Student: A lone histidine sits among the largely greasy helix residues of this site, on a putative phage morphogenesis protein of the HK97-gp10 family from Limosilactobacillus.

The target sequence: MRTLAKTIRIEGLDKLQAGLKGRMNLTEVPQIVKKHGAQLSSGTQSRMQAAYTHGYSTGRTRRSVKPIFIDGGMTVSVGPTTDYFPYLEFGTRFMSAMPTLKPAFDVQSQLFINELKRLMQ

The starting minibinder, 71 residues long: DAEALRRLVEAIIEEARRLPDGEVRAVRVTLRDEDGEPVPVEAQYLRLDDYIFIFVYPDGGPRPRMLALRA

Predicted complex (target, then binder):
């Protein structure tokens, strides 16, 4: 995902003018990415607070969740940084899975797509 | 793996360029890491005018990503 993002540039004024008929403009895209990245991060943390119980969490995984923005805000990656997050998300032989990030991502990606579709109208 | 995911995203970009404006496409593929272990990946994508949007969830690998890029 590296060279295409770096080599893509905003085209001339004619394309910007053509995109103004109720369509998203070039300055709004990073704002929308930022909004949904922050919402995914917050939604994941809320799910972790509700799901992680009974002495297996000190809040360390929850507090490590943050959005990472790259490519000038055109890409966002969200997730915790703790080594034991996969065991919480997927479970083990001795612990039931407690999915948090996956359901938050499913909800947020749909919200993102729905917003894009509205802007296309 | 990072290389395999990059190839998948590049294939999605090429396909998305040909989509009707606003049409959402979804795929689920299984990639292999360097050790041969499966990495299921779910993705959705669409194109709006000159923009491609990709939503990628690698299950048990790199963090999920939401991407916008110009095509």
């Amino acid at each position: 995902m590296r060279t295409l993002a770096k080599t893509i540039r905003i085209e001339g004024l004619d394309k910007l003018q053509a995109g103004l008929k109720g369509r998203m403009n070039l300055t709004e895209v990073p704002q929308i990415v930022k909004k949904h990245g922050a919402q995914l991060s917050s939604g994941t943390q809320s799910r972790m607070q509700a799901a992680y119980t009974h002495g297996y969490s000190t809040g360390r995984t929850r507090r490590s969740v943050k959005p990472i923005f790259i490519d000038g805000g055109m890409t966002v990656s969200v997730g915790p940084t703790t080594d034991y997050f996969p065991y919480l998300e997927f479970g083990t032989r001795f612990m039931s899975a407690m999915p948090t990030l996956k359901p938050a991502f499913d909800v947020q990606s749909q919200l993102f797509i729905n917003e894009l579709k509205r802007l296309m109208q | 793996d990072a290389e395999a995911l990059r190839r998948l995203v590049e294939a999605i970009i090429e396909e998305a360029r040909r989509l009707p404006d606003g049409e959402v496409r979804a795929v689920r593929v299984t990639l292999r890491d360097e050790d041969g272990e499966p990495v299921p990946v779910e993705a959705q994508y669409l194109r709006l005018d000159d923009y491609i949007f990709i939503f990628v969830y690698p299950d048990g690998g790199p963090r999920p990503r939401m991407l916008a890029l110009r095509a």

How do they meet?

Tutor: The binder's fourth strand pairs with a target strand from Met74 to Val78, while its sheet leans against target helices bearing that histidine, His36, along with Phe105 and Phe112. Every structure and effect on binding here comes from computation, not experiment.

Student: Would changing the binder's Arg63 to Gln, Met66 to Ala and Ala68 to Thr be a gain or a loss?

Tutor: A large predicted loss. Met66 normally lies against the target's His36, Leu40, Val76, Phase-one neighbours Phe105 and Phe112, and alanine probably leaves a hollow there. The variant has no reliable pose, however, and the changes cannot be separated.

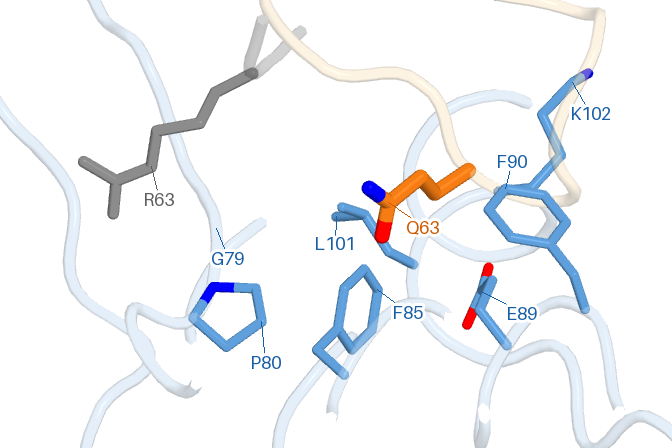
Arg63 to Gln, laid onto the earlier pose near target Gly79 and Phe90, with the old side chain gray, the new one orange and target residues blue. Only one of the repeated predictions is pictured each time, with dashes for its possible hydrogen bonds; the description keeps to bonds found in a majority of the models.

Student: How would Asp21 to Tyr, Gln44 to Glu, Arg63 to His and Leu67 to Ala fare against the best design so far?

Tutor: Likely far worse, and its placement is uncertain. The original residues touch target Met120, Ile113, Gly79 and Thr75 respectively, so the disturbance could lie almost anywhere.

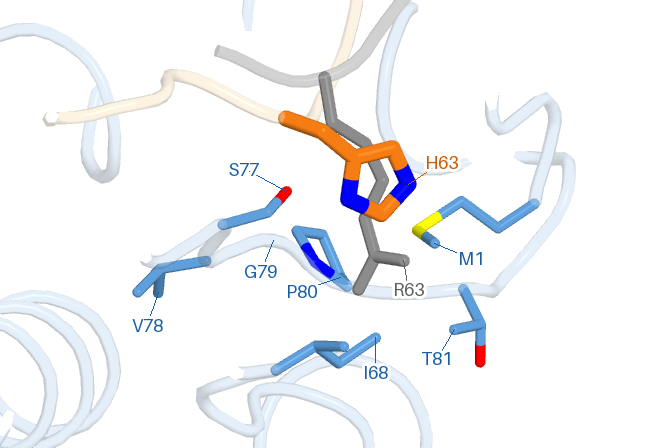
Arg63 to His beside target Ile68, Val78 and Gly79.

Student: Tell me whether Val9 to Leu, Leu48 to Arg and Tyr51 to Met gain or lose affinity.

Tutor: Neither; predicted affinity is about unchanged, so they are not kept. In the third strand, Met51 retains target Leu26 and Val29 but loses Met74. In the second, Arg48 trades target Leu116 for a hydrogen bond to the Leu119 backbone, which may compensate. Helix position 9 makes no lasting contact.

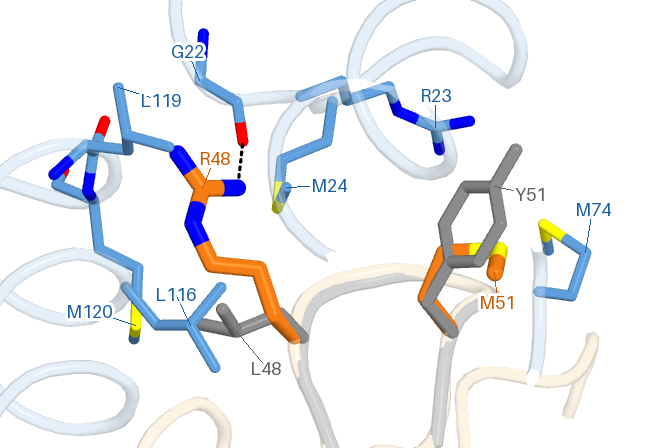
Leu48 to Arg and Tyr51 to Met near target Met74, Leu119 and Met120.

Student: Is binding preserved, improved or reduced after Asp21 to Ala, Pro64 to Phe and Ala68 to Val?

Tutor: Sharply reduced in the prediction, with no dependable pose. Pro64 and Ala68 pair through their backbones with target Val78 and Met74, and these larger replacements may crowd the joined strands.

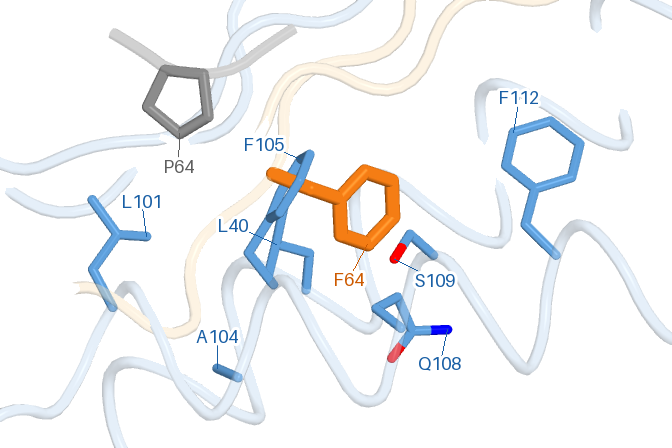
Pro64 to Phe, laid onto the earlier pose near target Leu101 and Phe105.

Student: Do Val9 to Ala, Asp59 to Asn, Arg70 to Thr and Ala71 to Gly make a better binder?

Tutor: No, a worse one is predicted. Thr70, late in the fourth strand, removes a positive charge near target Lys15 but swaps contact with Leu26 for Leu13. The others scarcely reach the target, and the contacts offer no clear explanation.

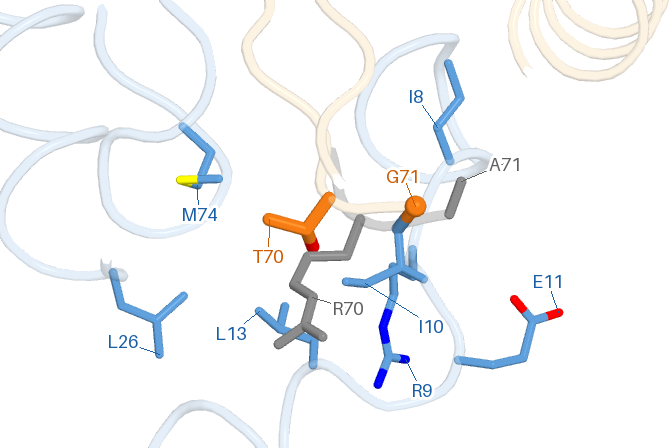
Arg70 to Thr and Ala71 to Gly near target Ile10, Leu13 and Leu26.

Student: Do Val56 to Leu, Arg63 to Met, Leu67 to Lys and Leu69 to Tyr weaken the interaction?

Tutor: Yes, the modelled interaction weakens. The binder shifts, and its loop residue 63 leaves target Gly79 for Phe90. Lys67 loses touch with the target, and Pro64 loses its hydrogen bonds to target Ser77 and Val78. A new backbone bond from Leu56 to target Thr7 apparently cannot make up for the frayed pairing.

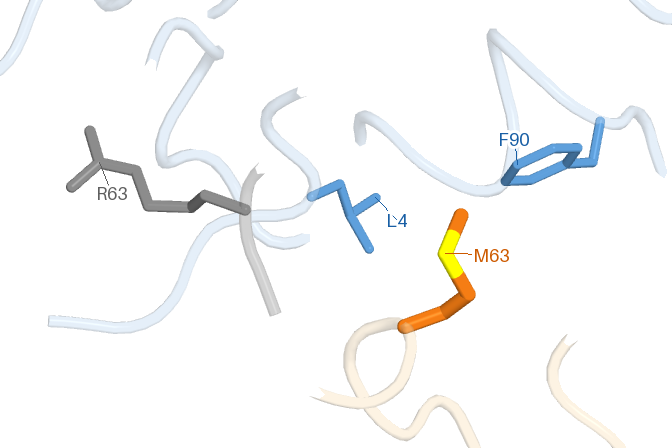
Arg63 to Met near target Leu4 and Phe90, with the old binder laid onto the new pose.

Student: Would Arg6 to Asp, Asp21 to Tyr and Arg63 to Ser be a gain or a loss?

Tutor: A predicted loss. Arginine hydrogen-bonds to the target's Gly79 backbone, whereas the short serine only grazes that stretch, perhaps loosening an anchor. The pose also moves, with loop residue 21 going from target Met120 to Leu20.

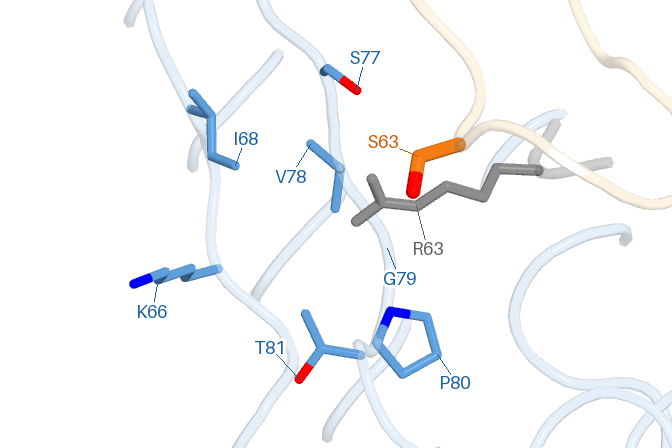
Arg63 to Ser beside target Ser77, Gly79 and Pro80.

Student: How would a binder carrying Leu46 to Gln, Asp59 to Trp and Arg63 to Lys fare?

Tutor: Likely far worse, with no settled position. Keeping a positive charge at 63 does not rescue this combination, though the other changes, at faint contacts with target Leu116 and Phe90, could be responsible.

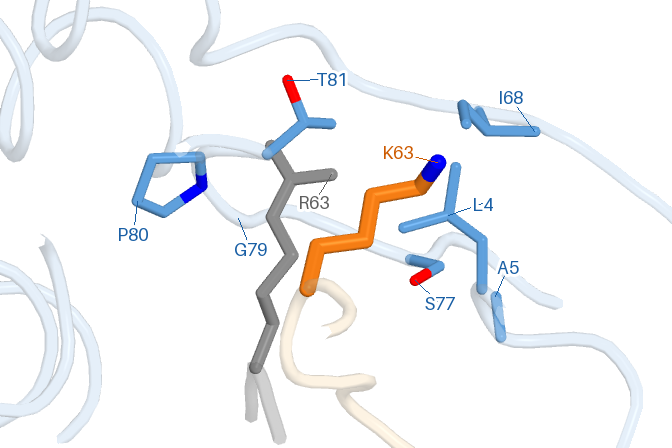
Arg63 to Lys near target Ile68, Ser77 and Gly79.

Student: Does the variant with Phe53 to His, Arg63 to Trp, Met66 to Leu and Leu69 to Phe gain or lose affinity?

Tutor: It loses much of its predicted affinity and has no trustworthy pose. Phe53, in the third strand, normally meets target Met24, Phe112 and Leu116. A polar histidine probably suits that oily patch poorly, but it is only one suspect.

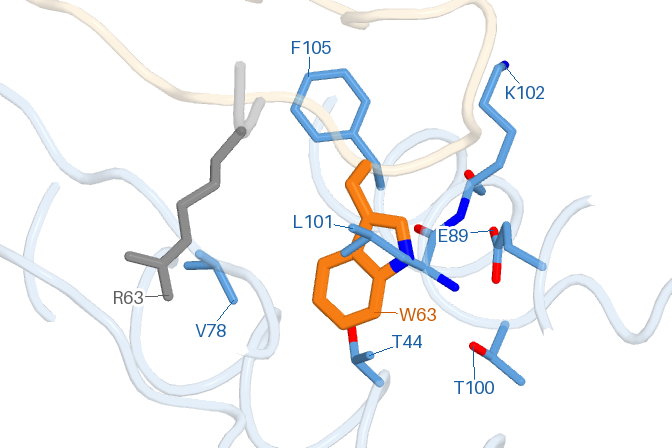
Arg63 to Trp, laid onto the earlier pose near target Val78, Leu101 and Phe105.

Student: Is binding preserved, improved or reduced following Asp21 to Leu and Phe55 to Val?

Tutor: Reduced, as modelled. The binder shifts: in the third strand, Val55 gains target Phe105 but loses Ile113, as does binder Val24. Leu21 no longer touches target Met120. Valine may be too short to span this helix face.

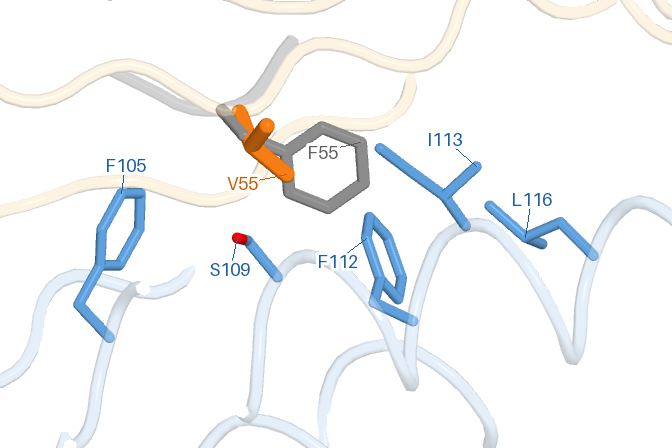
Phe55 to Val facing target Phe105, Phe112 and Ile113.

Student: Do Gly22 to Asp and Tyr57 to Ile make it a better binder?

Tutor: No, a far worse one is expected, and its pose is unresolved. Tyr57, in the third strand, covers target Leu101, Lys102 and Phe105, which isoleucine may do less well. Alternatively, the loop beside target Lys117 may need glycine's flexibility.

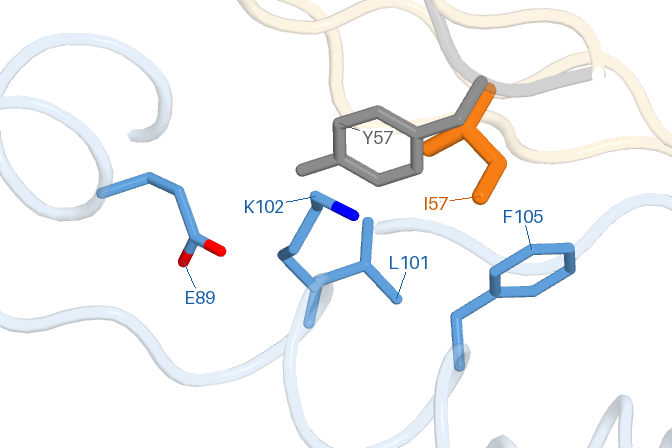
Tyr57 to Ile near target Leu101, Lys102 and Phe105.

Student: Do Leu67 to Phe, Ala68 to Ile and Arg70 to Tyr weaken the interaction?

Tutor: Yes, greatly in the prediction, leaving no credible pose. Threonine, valine and isoleucine at binder position 68 all accompany this result. That suggests little room for branching opposite target Met74, though none appears alone.

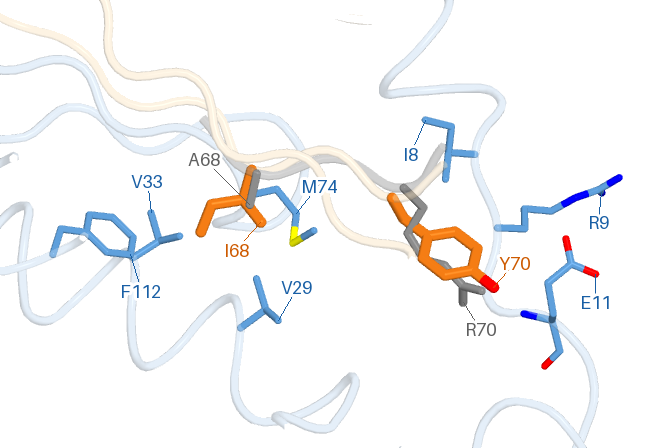
Ala68 to Ile and Arg70 to Tyr, laid onto the earlier pose near target Val29, Val33 and Met74.

Student: Would Phe55 to Met and Met66 to Phe be a gain or a loss?

Tutor: A predicted gain, and this variant replaces the starting design as the best design so far. Phe66 keeps the methionine's contacts, including target His36, Phe105 and Phe112, and adds Gln108 and Ser109. Met55 keeps target Ser109, Phe112 and Ile113. The ring may fill the pocket better while the flexible methionine makes room, even though binder Pro64 loses its bond to target Ser77.

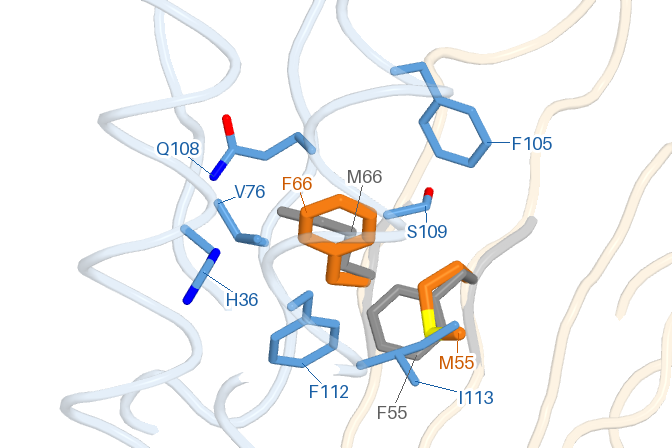
Met66 to Phe and Phe55 to Met among target His36, Phe105, Phe112 and Ile113.

Student: From there, how would Arg63 to Gln, Arg65 to Phe and Phe66 to Met fare?

Tutor: Likely on par, so the best design so far stands. Met66 gives up target Leu40, Phe105, Gln108 and Ser109. Gln63 adds hydrogen bonds to target Ser77 and the Pro80 backbone, and Phe65 adds contact with target Leu13. These may cancel out.

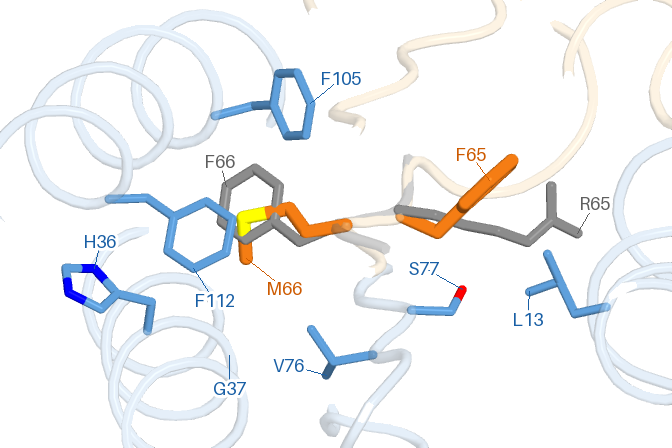
Phe66 to Met and Arg65 to Phe near target Leu13, His36 and Ser77, with the old binder laid onto the new pose.

Student: Tell me whether Tyr51 to His, Met55 to Tyr and Phe66 to Tyr gain or lose affinity.

Tutor: Predicted affinity falls steeply, and no convincing pose emerges. Each change adds polarity against largely hydrophobic target surface. A hydroxyl at 66 could be costly to bury, and neighbouring tyrosines might crowd each other.

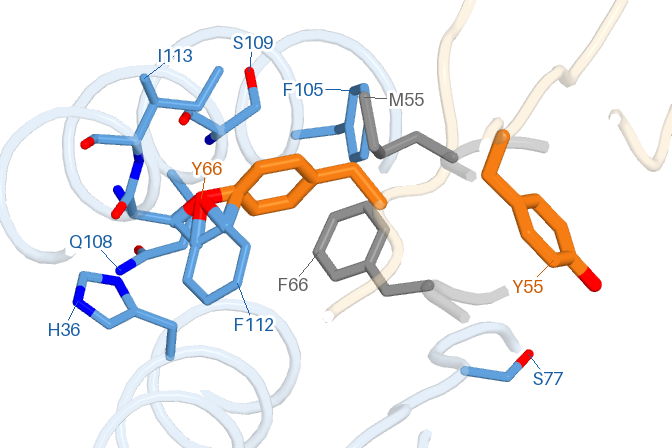
Phe66 to Tyr and Met55 to Tyr near target His36, Phe105 and Phe112.

Student: Is binding preserved, improved or reduced with Met55 to His and Tyr57 to His?

Tutor: Greatly reduced, by prediction. His55 keeps its target neighbours and adds Phe105, while His57 loses Leu101. With so much contact surviving, the likely cost is shielding polar rings from water against a greasy helix.

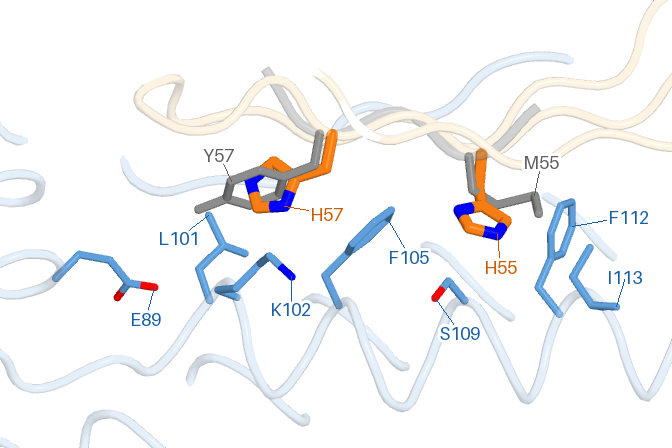
Met55 to His and Tyr57 to His along target Leu101, Phe105 and Phe112.

Student: Do Glu37 to Arg, Tyr51 to Trp and Arg63 to Gln make a better binder?

Tutor: Yes, a predicted improvement, and all are carried forward. Trp51 keeps target Val29 and Met74, adds Leu26 and hydrogen-bonds to the Met24 backbone. Gln63 keeps the bond to target Gly79 and adds bonds to Ser77 and Pro80, a good use of an amide. Either may help, while Arg37 has no lasting target contact. Gln63 also appears in the first variant, so that loss probably owes more to its companions.

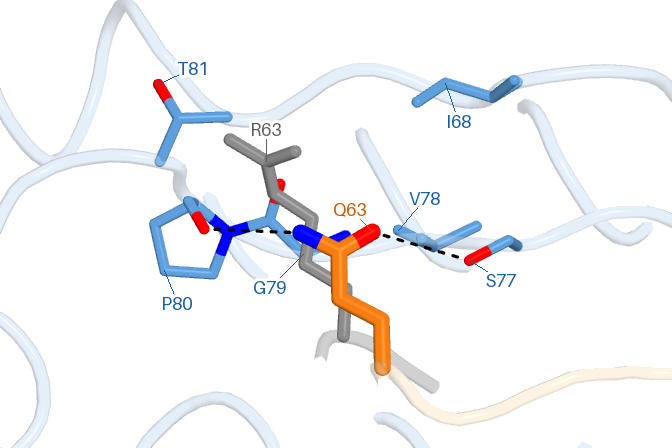
Arg63 to Gln beside target Ser77, Gly79 and Pro80.

Student: Do Val24 to Ile and Leu67 to Asp weaken the interaction?

Tutor: Yes, the computed interaction weakens greatly. Loop residue 24 still touches target Ile113, and Asp67 gains a hydrogen bond to target Thr75, but the binder shifts and loses contacts with target Phe90 and Val78. Repulsion from target Asp71 is one possible cause.

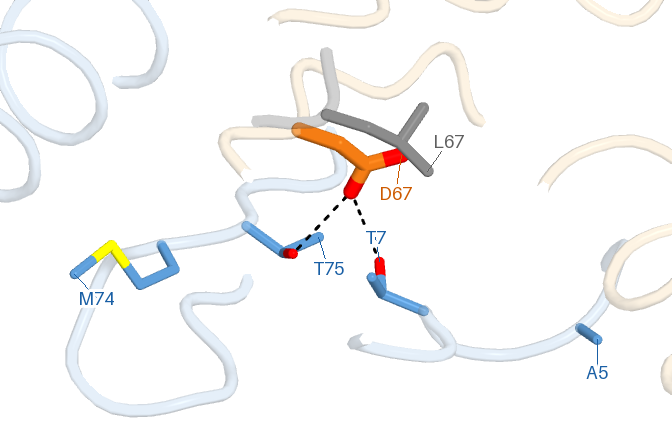
Leu67 to Asp near target Met74 and Thr75.

Student: Would Asp1 to Ser, Pro64 to Val, Arg65 to Leu and Leu67 to Lys be a gain or a loss?

Tutor: A predicted gain, so all are kept. Where leucine only brushes the target, Lys67 forms a salt bridge with Asp71 and a hydrogen bond to Thr75. Val64, well suited to a strand, keeps its backbone pairing and adds packing against target Val78. Leu65 retains target Ser77, and Ser1 makes no lasting contact. The credit cannot be divided, and Lys67 also appears in an earlier losing variant whose pose shifts, so it probably depends on its setting.

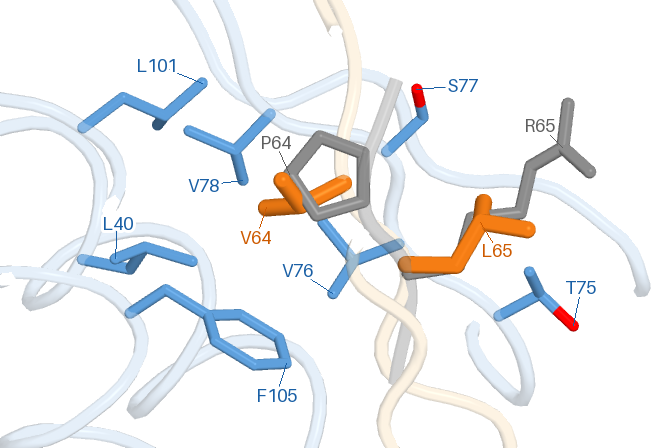
Pro64 to Val and Arg65 to Leu near target Ser77, Val78 and Phe105.

Student: Which design comes out on top?

Tutor: That last variant, which has a confidently modelled interface and is predicted to bind far better than the start.

Its sequence: SAEALRRLVEAIIEEARRLPDGEVRAVRVTLRDEDGRPVPVEAQYLRLDDWIFIMVYPDGGPQVLFKALRA

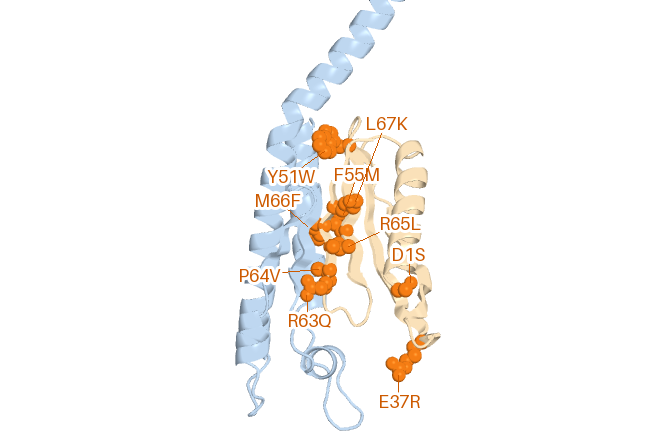
The whole final complex, with the target pale blue, the binder pale orange and side chains that differ from the start as orange spheres.

Student: So what does this target want from a binder?

Tutor: The predictions favor a strand whose backbone, at binder positions 64, 66 and 68, pairs with target Val78, Val76 and Met74. Its side chains do best as a compact valine at 64, phenylalanine or possibly methionine at 66 in the pocket by target His36, and a small alanine at 68.

Against the target's helices, they favor large, mostly hydrophobic residues: binder Trp51, Phe53, Met55 and Tyr57. Polar groups do best where they have partners, with binder Gln63 by target Ser77 and Gly79, and binder Lys67 by target Asp71.

They disfavor histidines on that hydrophobic face, short side chains at 55 or 66, a large ring at 64, branching at 68 and an acid at 67. Because every variant combines changes, each of these preferences remains an inference.